The starting design is a 66-residue, three-helix minibinder directed at the protein component of ribonuclease P from Alistipes. All structures and binding outcomes described here are computed predictions, and none comes from an experiment.

Target sequence: MTDRSLPRQERLRSFGAIRRLFESGESGFVYPLRYVWIAEADEIPSVEVLFSVPKKFQKRANKRNLQRRRMKEAYRLNKEIFDREGNPVALDLALIYSSKELTPYRVIEHAVQKIMEQIMARL

Starting design: QKKKSESELIREINELRRELLSSDDDDDEDELILILELALMLGSEEGRRMRREVFELYEAKRARQQ

In silico complex, binder last:
Amino acid sequence: MTDRSLPRQERLRSFGAIRRLFESGESGFVYPLRYVWIAEADEIPSVEVLFSVPKKFQKRANKRNLQRRRMKEAYRLNKEIFDREGNPVALDLALIYSSKELTPYRVIEHAVQKIMEQIMARL
Amino acid sequence: QKKKSESELIREINELRRELLSSDDDDDEDELILILELALMLGSEEGRRMRREVFELYEAKRARQQ
């Protein structure tokens, strides 16, 4: 059964986890998103995600909130990609909106899907 | 599109850090995350030091916002 909610325990909020992610994680880019990720084998699989829309790329708060919501929705609707083939890993992921263009939802969703597939191919 | 040099990355990161120090915006976390990601592109000892410094700034900003 695919759970498409994004509950608080699935959002990357731990200071220690964020520190480890950016000290040891791998990065990549799929327009318009940059991403950083780290995975470890774990008996209890988990995925925690951080969504960022920096002012450098979108200066107006309503536009930043819009793109952040779009990134969260794209992740929510495509979470099952991480559930494929039963990979038992603890995955931490940061998604960072990295375009001065206000790209439409379908562009963001394609990037999220491709990022997820790239990560899964590396596991 | 031209790949940025390490000196250009350092300059951009430092400009973002200066802007962040003068800001008290609720969205500062998004900017800190960008700075951390940009710092990952630095492979030198200076890059590792800069990541530590930026993360300390992140910690301080996050604690103040809680």
């Amino acid at each position: 059964m695919t759970d498409r909610s994004l509950p608080r325990q699935e959002r990357l909020r731990s200071f220690g986890a964020i520190r480890r992610l950016f000290e040891s994680g791998e990065s990549g880019f799929v327009y318009p998103l940059r991403y950083v990720w780290i995975a470890e084998a774990d008996e209890i699989p988990s995925v925690e995600v951080l969504f960022s829309v920096p002012k450098k790329f979108q200066k107006r708060a309503n536009k930043r909130n819009l793109q952040r919501r779009r990134m969260k929705e794209a992740y929510r609707l495509n979470k099952e990609i991480f559930d494929r083939e039963g990979n038992p890993v603890a995955l931490d992921l940061a998604l960072i909106y990295s375009s001065k263009e206000l790209t439409p939802y379908r562009v963001i969703e394609h990037a999220v899907q491709k990022i997820m597939e790239q990560i899964m191919a590396r596991l | 599109q031209k790949k940025k040099s390490e000196s250009e990355l350092i300059r951009e990161i430092n400009e973002l850090r200066r802007e962040l120090l003068s800001s008290d915006d609720d969205d500062d976390e998004d900017e800190l995350i960008l700075i951390l990601e940009l710092a990952l592109m630095l492979g030198s000892e200076e890059g590792r030091r800069m990541r530590r410094e930026v993360f300390e700034l992140y910690e301080a900003k996050r604690a103040r916002q809680q």

Binder helix 2 lies across the target's strands, placing Ile33 against target Phe22, Leu50, Ser52 and Ile96. Acidic residues at the start of this helix and in the preceding loop pair with target Lys55, Arg64 and Arg68. Helix 3 covers target Phe15, Ile18 and Arg19, while helix 1 contributes a salt bridge to target Lys56. Each trial mutates the reference, meaning the best binder so far, and is compared with it.

## Trial 1: p.Phe55Met

Binder Phe55, in helix 3, rests against target Phe15, Ile18 and Arg19. Replacing it with methionine leaves predicted affinity about the same, and the starting design remains the reference. Met55 reaches the same residues, suggesting that an aromatic ring is dispensable here, although binder Tyr58 loses contact with target Ile18, and binder Arg62 with target Arg13.

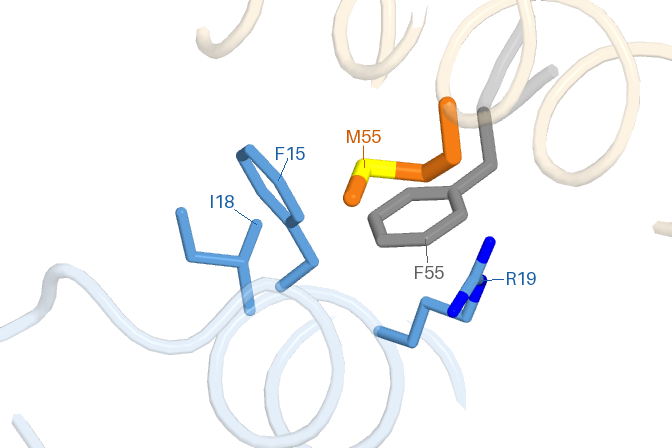
The p.Phe55Met site, with the old side chain in gray, the new one in orange and target Phe15, Ile18 and Arg19 in blue. The close-ups each come from a single predicted structure, whose polar contacts are dashed; the discussion ignores those that don't recur across predictions.

## Trial 2: p.Glu37Ile

In helix 2, binder Glu37 forms a salt bridge with target Arg34 and lies against Val36 and Ile96. Isoleucine is expected to reduce affinity and is not kept. The variant cannot be placed reliably on the target; a bulky, β-branched hydrophobic residue may fit this partly polar site poorly.

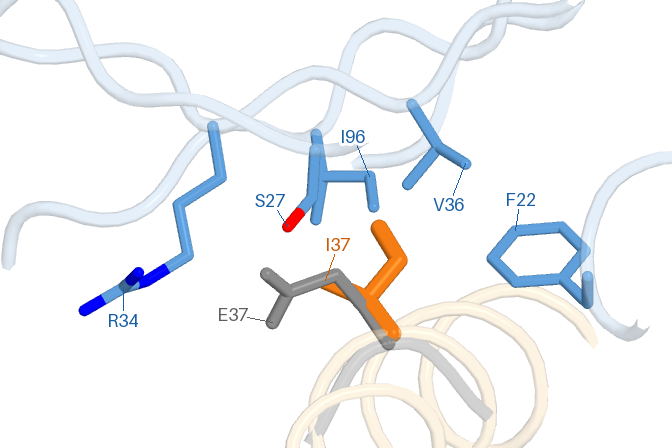
The p.Glu37Ile variant laid onto the reference pose, near target Arg34, Val36 and Ile96.

## Trial 3: p.Glu29Leu/p.Asp30Leu

Two acidic residues of helix 2 become leucine. Glu29 only grazes target Ile18, whereas Asp30 hydrogen-bonds with target Ser52 and the Val53 backbone and pairs with target Arg68. The result is a predicted loss, and both mutations are dropped. No dependable binding mode emerges. Removing the Asp30 carboxylate is a plausible cause, but this trial does not separate the two changes.

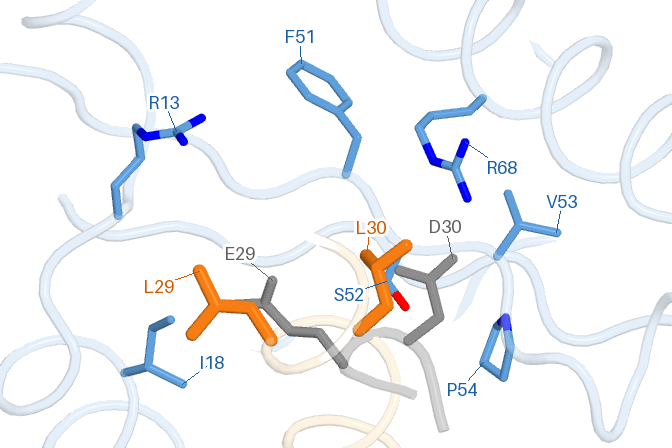
The p.Glu29Leu/p.Asp30Leu sites with target Ile18, Ser52, Val53 and Arg68.

## Trial 4: p.Leu34Tyr/p.Phe55Leu

Binder Leu34, in helix 2, meets target loop residues Pro54, Lys56 and Phe57, while binder Phe55 covers target Phe15, Ile18 and Arg19. Together the mutations give a predicted gain, and this variant becomes the reference. Tyr34 keeps the same loop partners, and Leu55 touches target Phe15, Arg19 and Glu23. A tyrosine ring may offer the proline and phenylalanine a broader surface, though neither mutation can be credited alone.

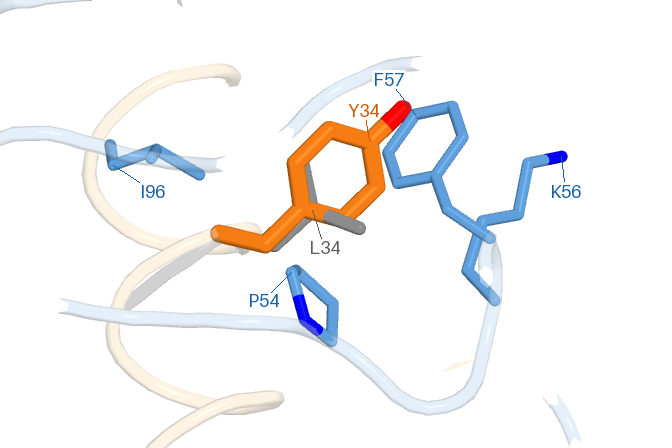
The p.Leu34Tyr site with target Pro54, Lys56, Phe57 and Ile96.

## Trial 5: p.Asp30Ile

Binder Asp30, which bonds with target Ser52, Val53 and Arg68, is now replaced on its own. A large predicted loss follows, so aspartate stays. The modelled complex is too uncertain to assign contacts. Isoleucine's side chain can neither accept a hydrogen bond nor balance arginine's charge, which suggests that these polar interactions anchor helix 2.

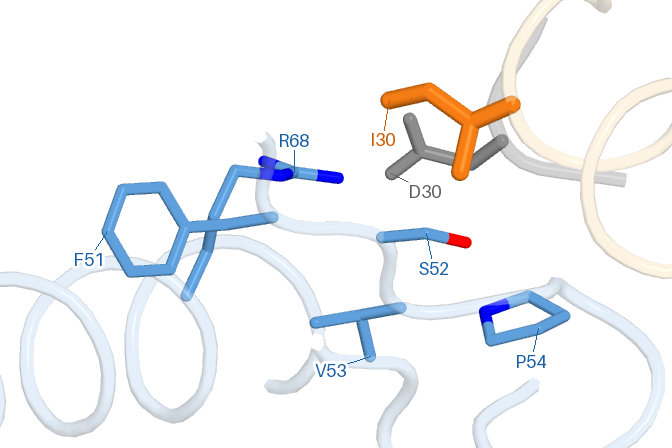
The p.Asp30Ile variant superposed on the reference pose, beside target Ser52, Val53 and Arg68.

## Trial 6: p.Leu36Ile

Binder Leu36, in helix 2, leans on target Phe22. Its isomer isoleucine is expected to reduce affinity sharply and is rejected. No reliable pose is available to explain so large an effect. Moving the branch next to the backbone may spoil the fit against the ring or destabilize the helix.

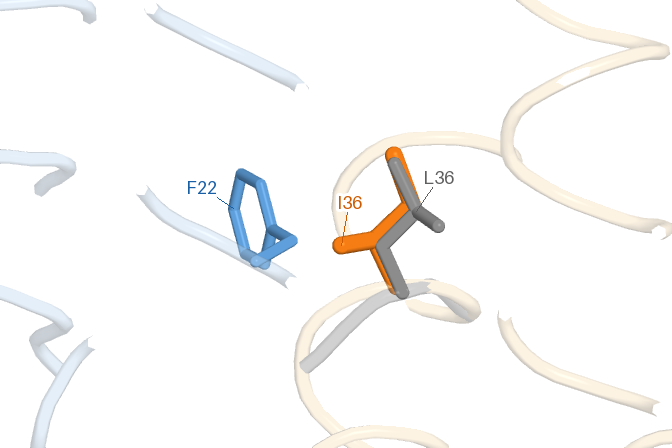
The p.Leu36Ile variant laid onto the reference pose, next to target Phe22.

## Trial 7: p.Leu55Thr

Binder Leu55 contacts target Phe15, Arg19 and Glu23. Threonine brings a predicted loss, leaving the reference unchanged. Thr55 only brushes target Phe15 and Arg19, while binder Arg62 loses its hydrogen bond to target Arg13 and approaches the like-charged Arg11. Unlike phenylalanine, methionine or leucine, threonine is probably too short and polar to cover this patch.

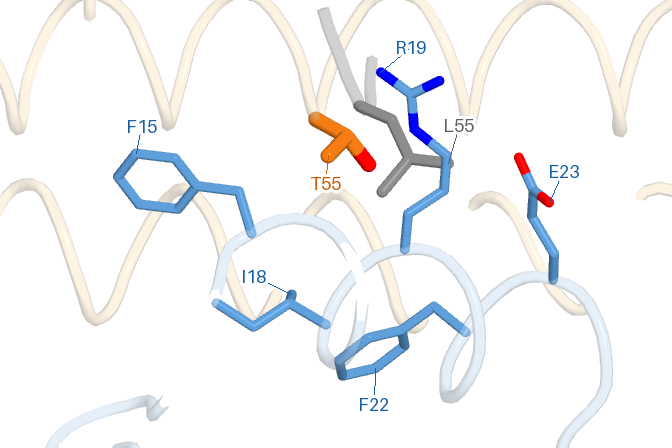
The p.Leu55Thr site with target Phe15, Ile18, Arg19, Phe22 and Glu23.

## Trial 8: p.Glu37Ser

Serine replaces binder Glu37, which pairs with target Arg34 and contacts Val36 and Ile96. The mutation is expected to enhance affinity and is carried forward. Ser37 makes only glancing contact with those residues and target Phe22; the salt bridge disappears, as does the contact of binder Leu55 with target Glu23. The contacts do not explain the gain. Given the isoleucine result, this position may simply prefer a small side chain.

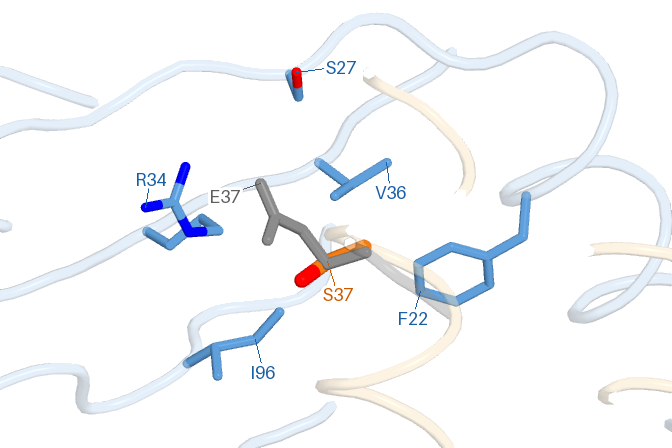
The p.Glu37Ser site with target Phe22, Arg34, Val36 and Ile96.

## Trial 9: p.Glu56Asp

Binder Glu56, in helix 3, has no persistent target contact. Shortening it to aspartate yields a predicted gain and a new reference. Asp56 forms a salt bridge with target Arg19, as binder Glu59 now does too. Binder Leu55 also picks up target Phe22, and binder Arg62 target Phe15. The shorter side chain may hold its charge nearer Arg19, helping helix 3 settle.

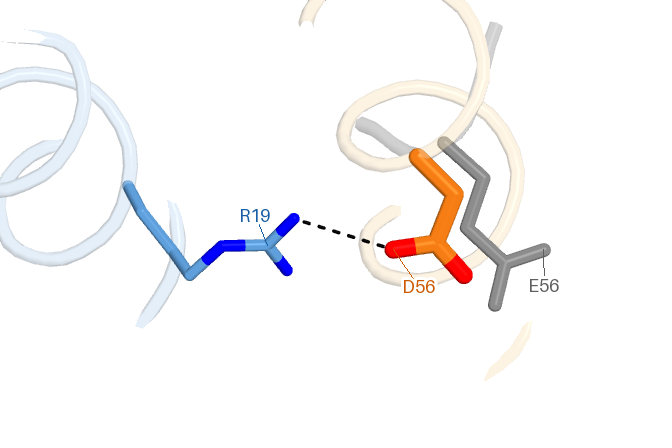
The p.Glu56Asp site with target Arg19.

## Trial 10: p.Leu40Met

In the reference, Leu40 of helix 2 sits against target Val36. With methionine there is a predicted loss, and leucine is retained. Met40 touches both target Val36 and Phe22, and binder Arg51 also packs against that ring. However, binder Tyr34, Leu55 and Tyr58 lose target Ile96, Phe22 and Ile18, respectively. The longer side chain may gain local contact at the expense of the wider fit.

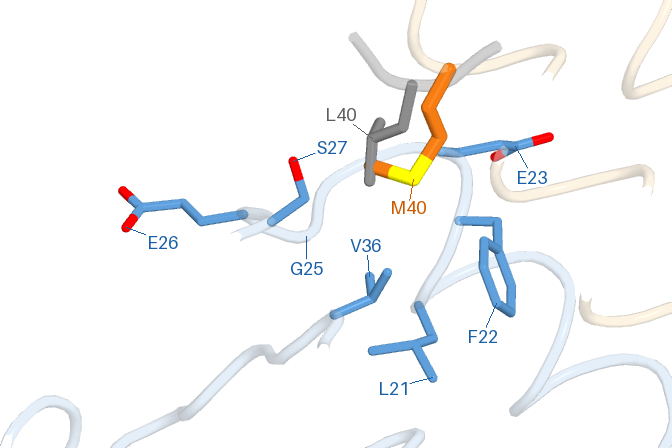
The p.Leu40Met site with target Phe22, Ser27 and Val36.

## Trial 11: p.Glu46Ile

Binder Glu46, early in helix 3, makes no lasting contact with the target. Predicted affinity is essentially unchanged with isoleucine, and the reference stands. Ile46 likewise stays off the interface, which probably explains the tolerance, although the salt bridge from binder Asp27 to target Arg64 is lost.

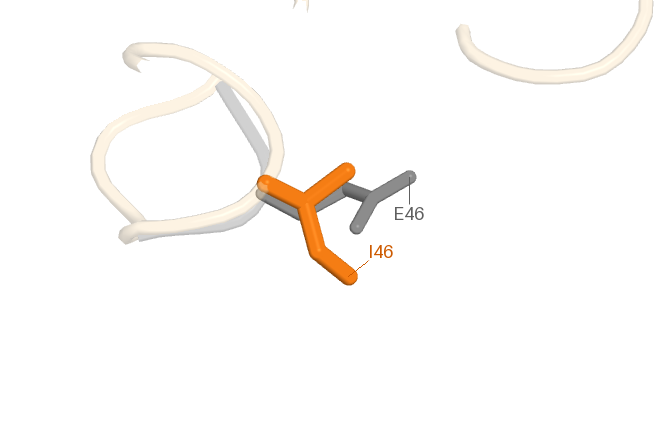
The p.Glu46Ile site, with no target residue near enough to be drawn.

## Trial 12: p.Arg62Glu

Late in helix 3, binder Arg62 hydrogen-bonds to the backbone of target Arg13 and lies against Phe15. Reversing its charge is expected to reduce affinity, so the mutation is discarded. Glu62 finds no stable partner. Although the target is rich in basic residues, glutamate probably lacks the reach and packing surface useful here.

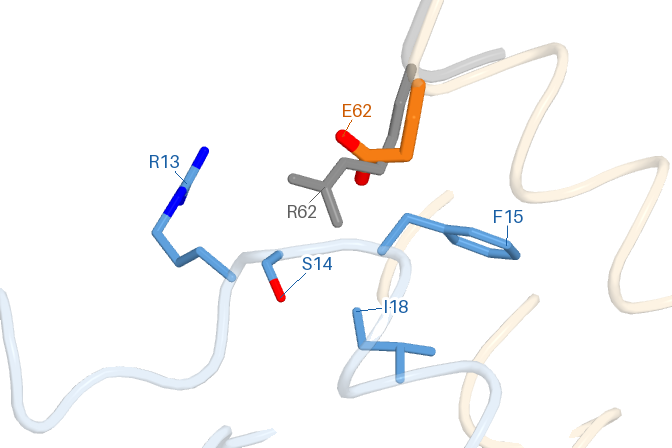
The p.Arg62Glu site with target Arg13, Ser14, Phe15 and Ile18.

## Trial 13: p.Glu12Asp

Binder Glu12, in helix 1, forms a salt bridge with target Lys56. Aspartate produces no clear predicted change and is not adopted. That bridge disappears, along with the one between binder Asp27 and target Arg64, suggesting that these pairs contribute little.

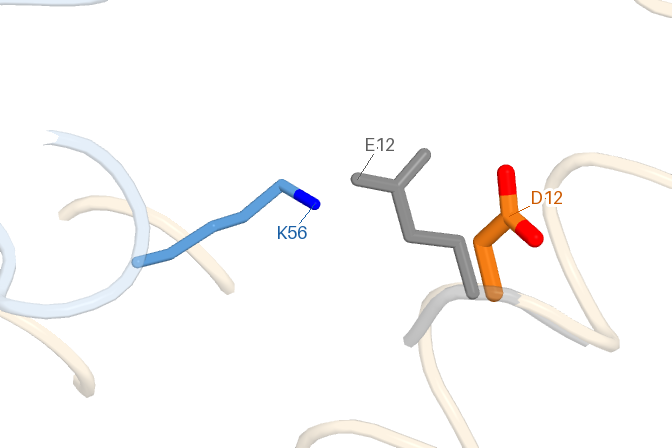
The p.Glu12Asp site with target Lys56.

## Trial 14: p.Leu40Met/p.Glu45Ala

Binder Leu40 contacts target Val36, while Glu45, in helix 3, has no regular target partner. The combination gives a predicted loss and is set aside. Ala45 stays off the target, and Met40 spreads across target Phe22, Gly25, Glu26, Ser27 and Val36. Binder Arg51 loses its hydrogen bond to the target Phe22 backbone, and binder Leu55 parts from target Phe15 and Phe22. As in trial 10, methionine probably disturbs the seating of helix 3.

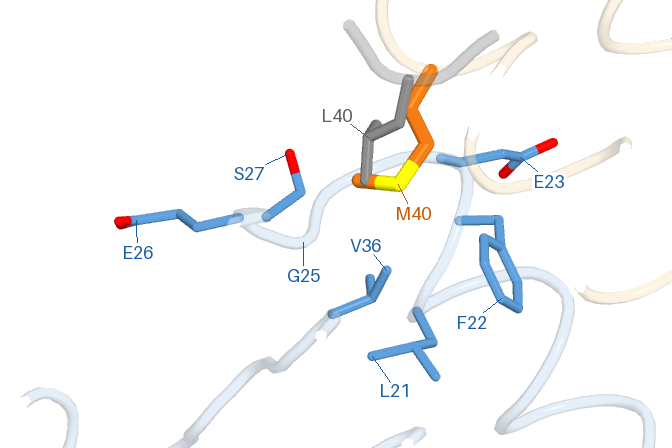
The p.Leu40Met site with target Phe22, Gly25, Glu26, Ser27 and Val36.

## Trial 15: p.Arg62Trp

Tryptophan replaces binder Arg62, the partner of target Arg13 and Phe15. Affinity is expected to stay about level, and the reference keeps arginine. Trp62 lies against target Ser14 and Phe15, while binder Ile33 and Leu55 both lose target Phe22. Ring packing may compensate for the missing hydrogen bond in a way glutamate cannot.

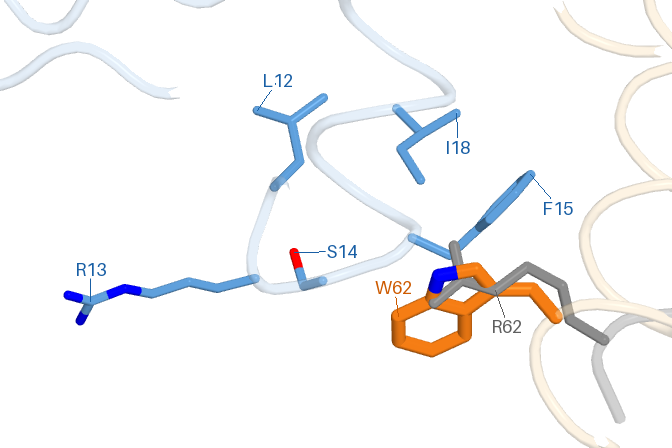
The p.Arg62Trp site with target Arg13, Ser14 and Phe15.

## Trial 16: p.Glu19Ala/p.Ile33Leu

Binder Glu19, in helix 1, has no sustained target contact, whereas Ile33 nestles among target Phe22, Leu50, Ser52 and Ile96. The pair is expected to reduce affinity and is not kept. Ala19 remains unengaged, and Leu33 retains only target Phe22 and Leu50. Target Lys56 exchanges binder Glu12 for Glu31, and binder Leu55 loses target Phe22. A poorer fit at position 33 is the likelier cause, although it is not tested alone.

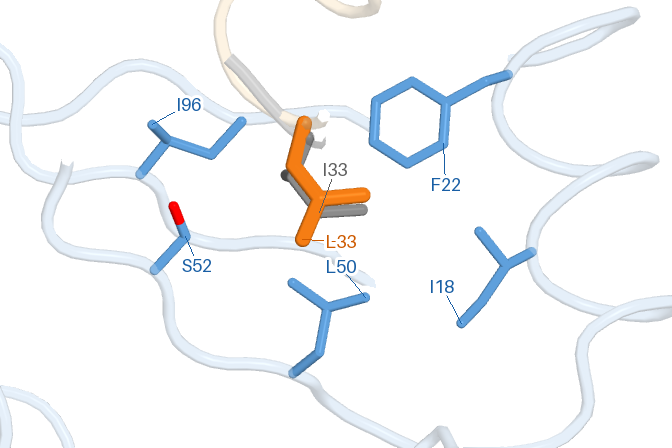
The p.Ile33Leu site with target Phe22, Leu50, Ser52 and Ile96.

## Final design and target preferences

The best design is the reference established in trial 9. It carries p.Leu34Tyr/p.Glu37Ser/p.Phe55Leu/p.Glu56Asp and shows a large predicted gain over the start, with a confidently modelled interface.

Final sequence: QKKKSESELIREINELRRELLSSDDDDDEDELIYILSLALMLGSEEGRRMRREVLDLYEAKRARQQ

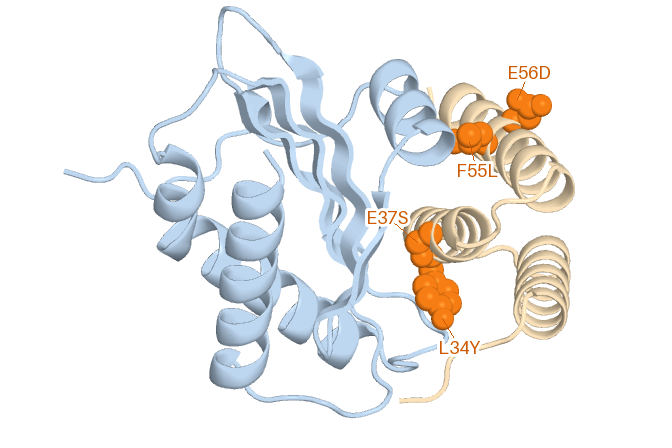
The final complex, with the target in pale blue, the binder in pale orange and side chains that differ from the start as orange spheres.

On binder helix 2, the predictions favor Asp30 as a polar anchor against target Ser52, Val53 and Arg68, followed by closely fitted hydrophobic residues: Ile33 over the target's strands, Leu36 on target Phe22 and Leu40 on target Val36. Tyr34, adopted together with Leu55, covers the target's Pro54–Phe57 loop, and position 37 does best with a small serine.

On helix 3, they favor a sizeable hydrophobic residue at 55, aspartate at 56 facing target Arg19, and a large side chain at 62 that reaches target Phe15. They disfavor hydrophobic replacement of Asp30, isoleucine at 36 or 37, methionine at 40, threonine at 55 and glutamate at 62. Added local contact appears to help only when both helices stay well seated.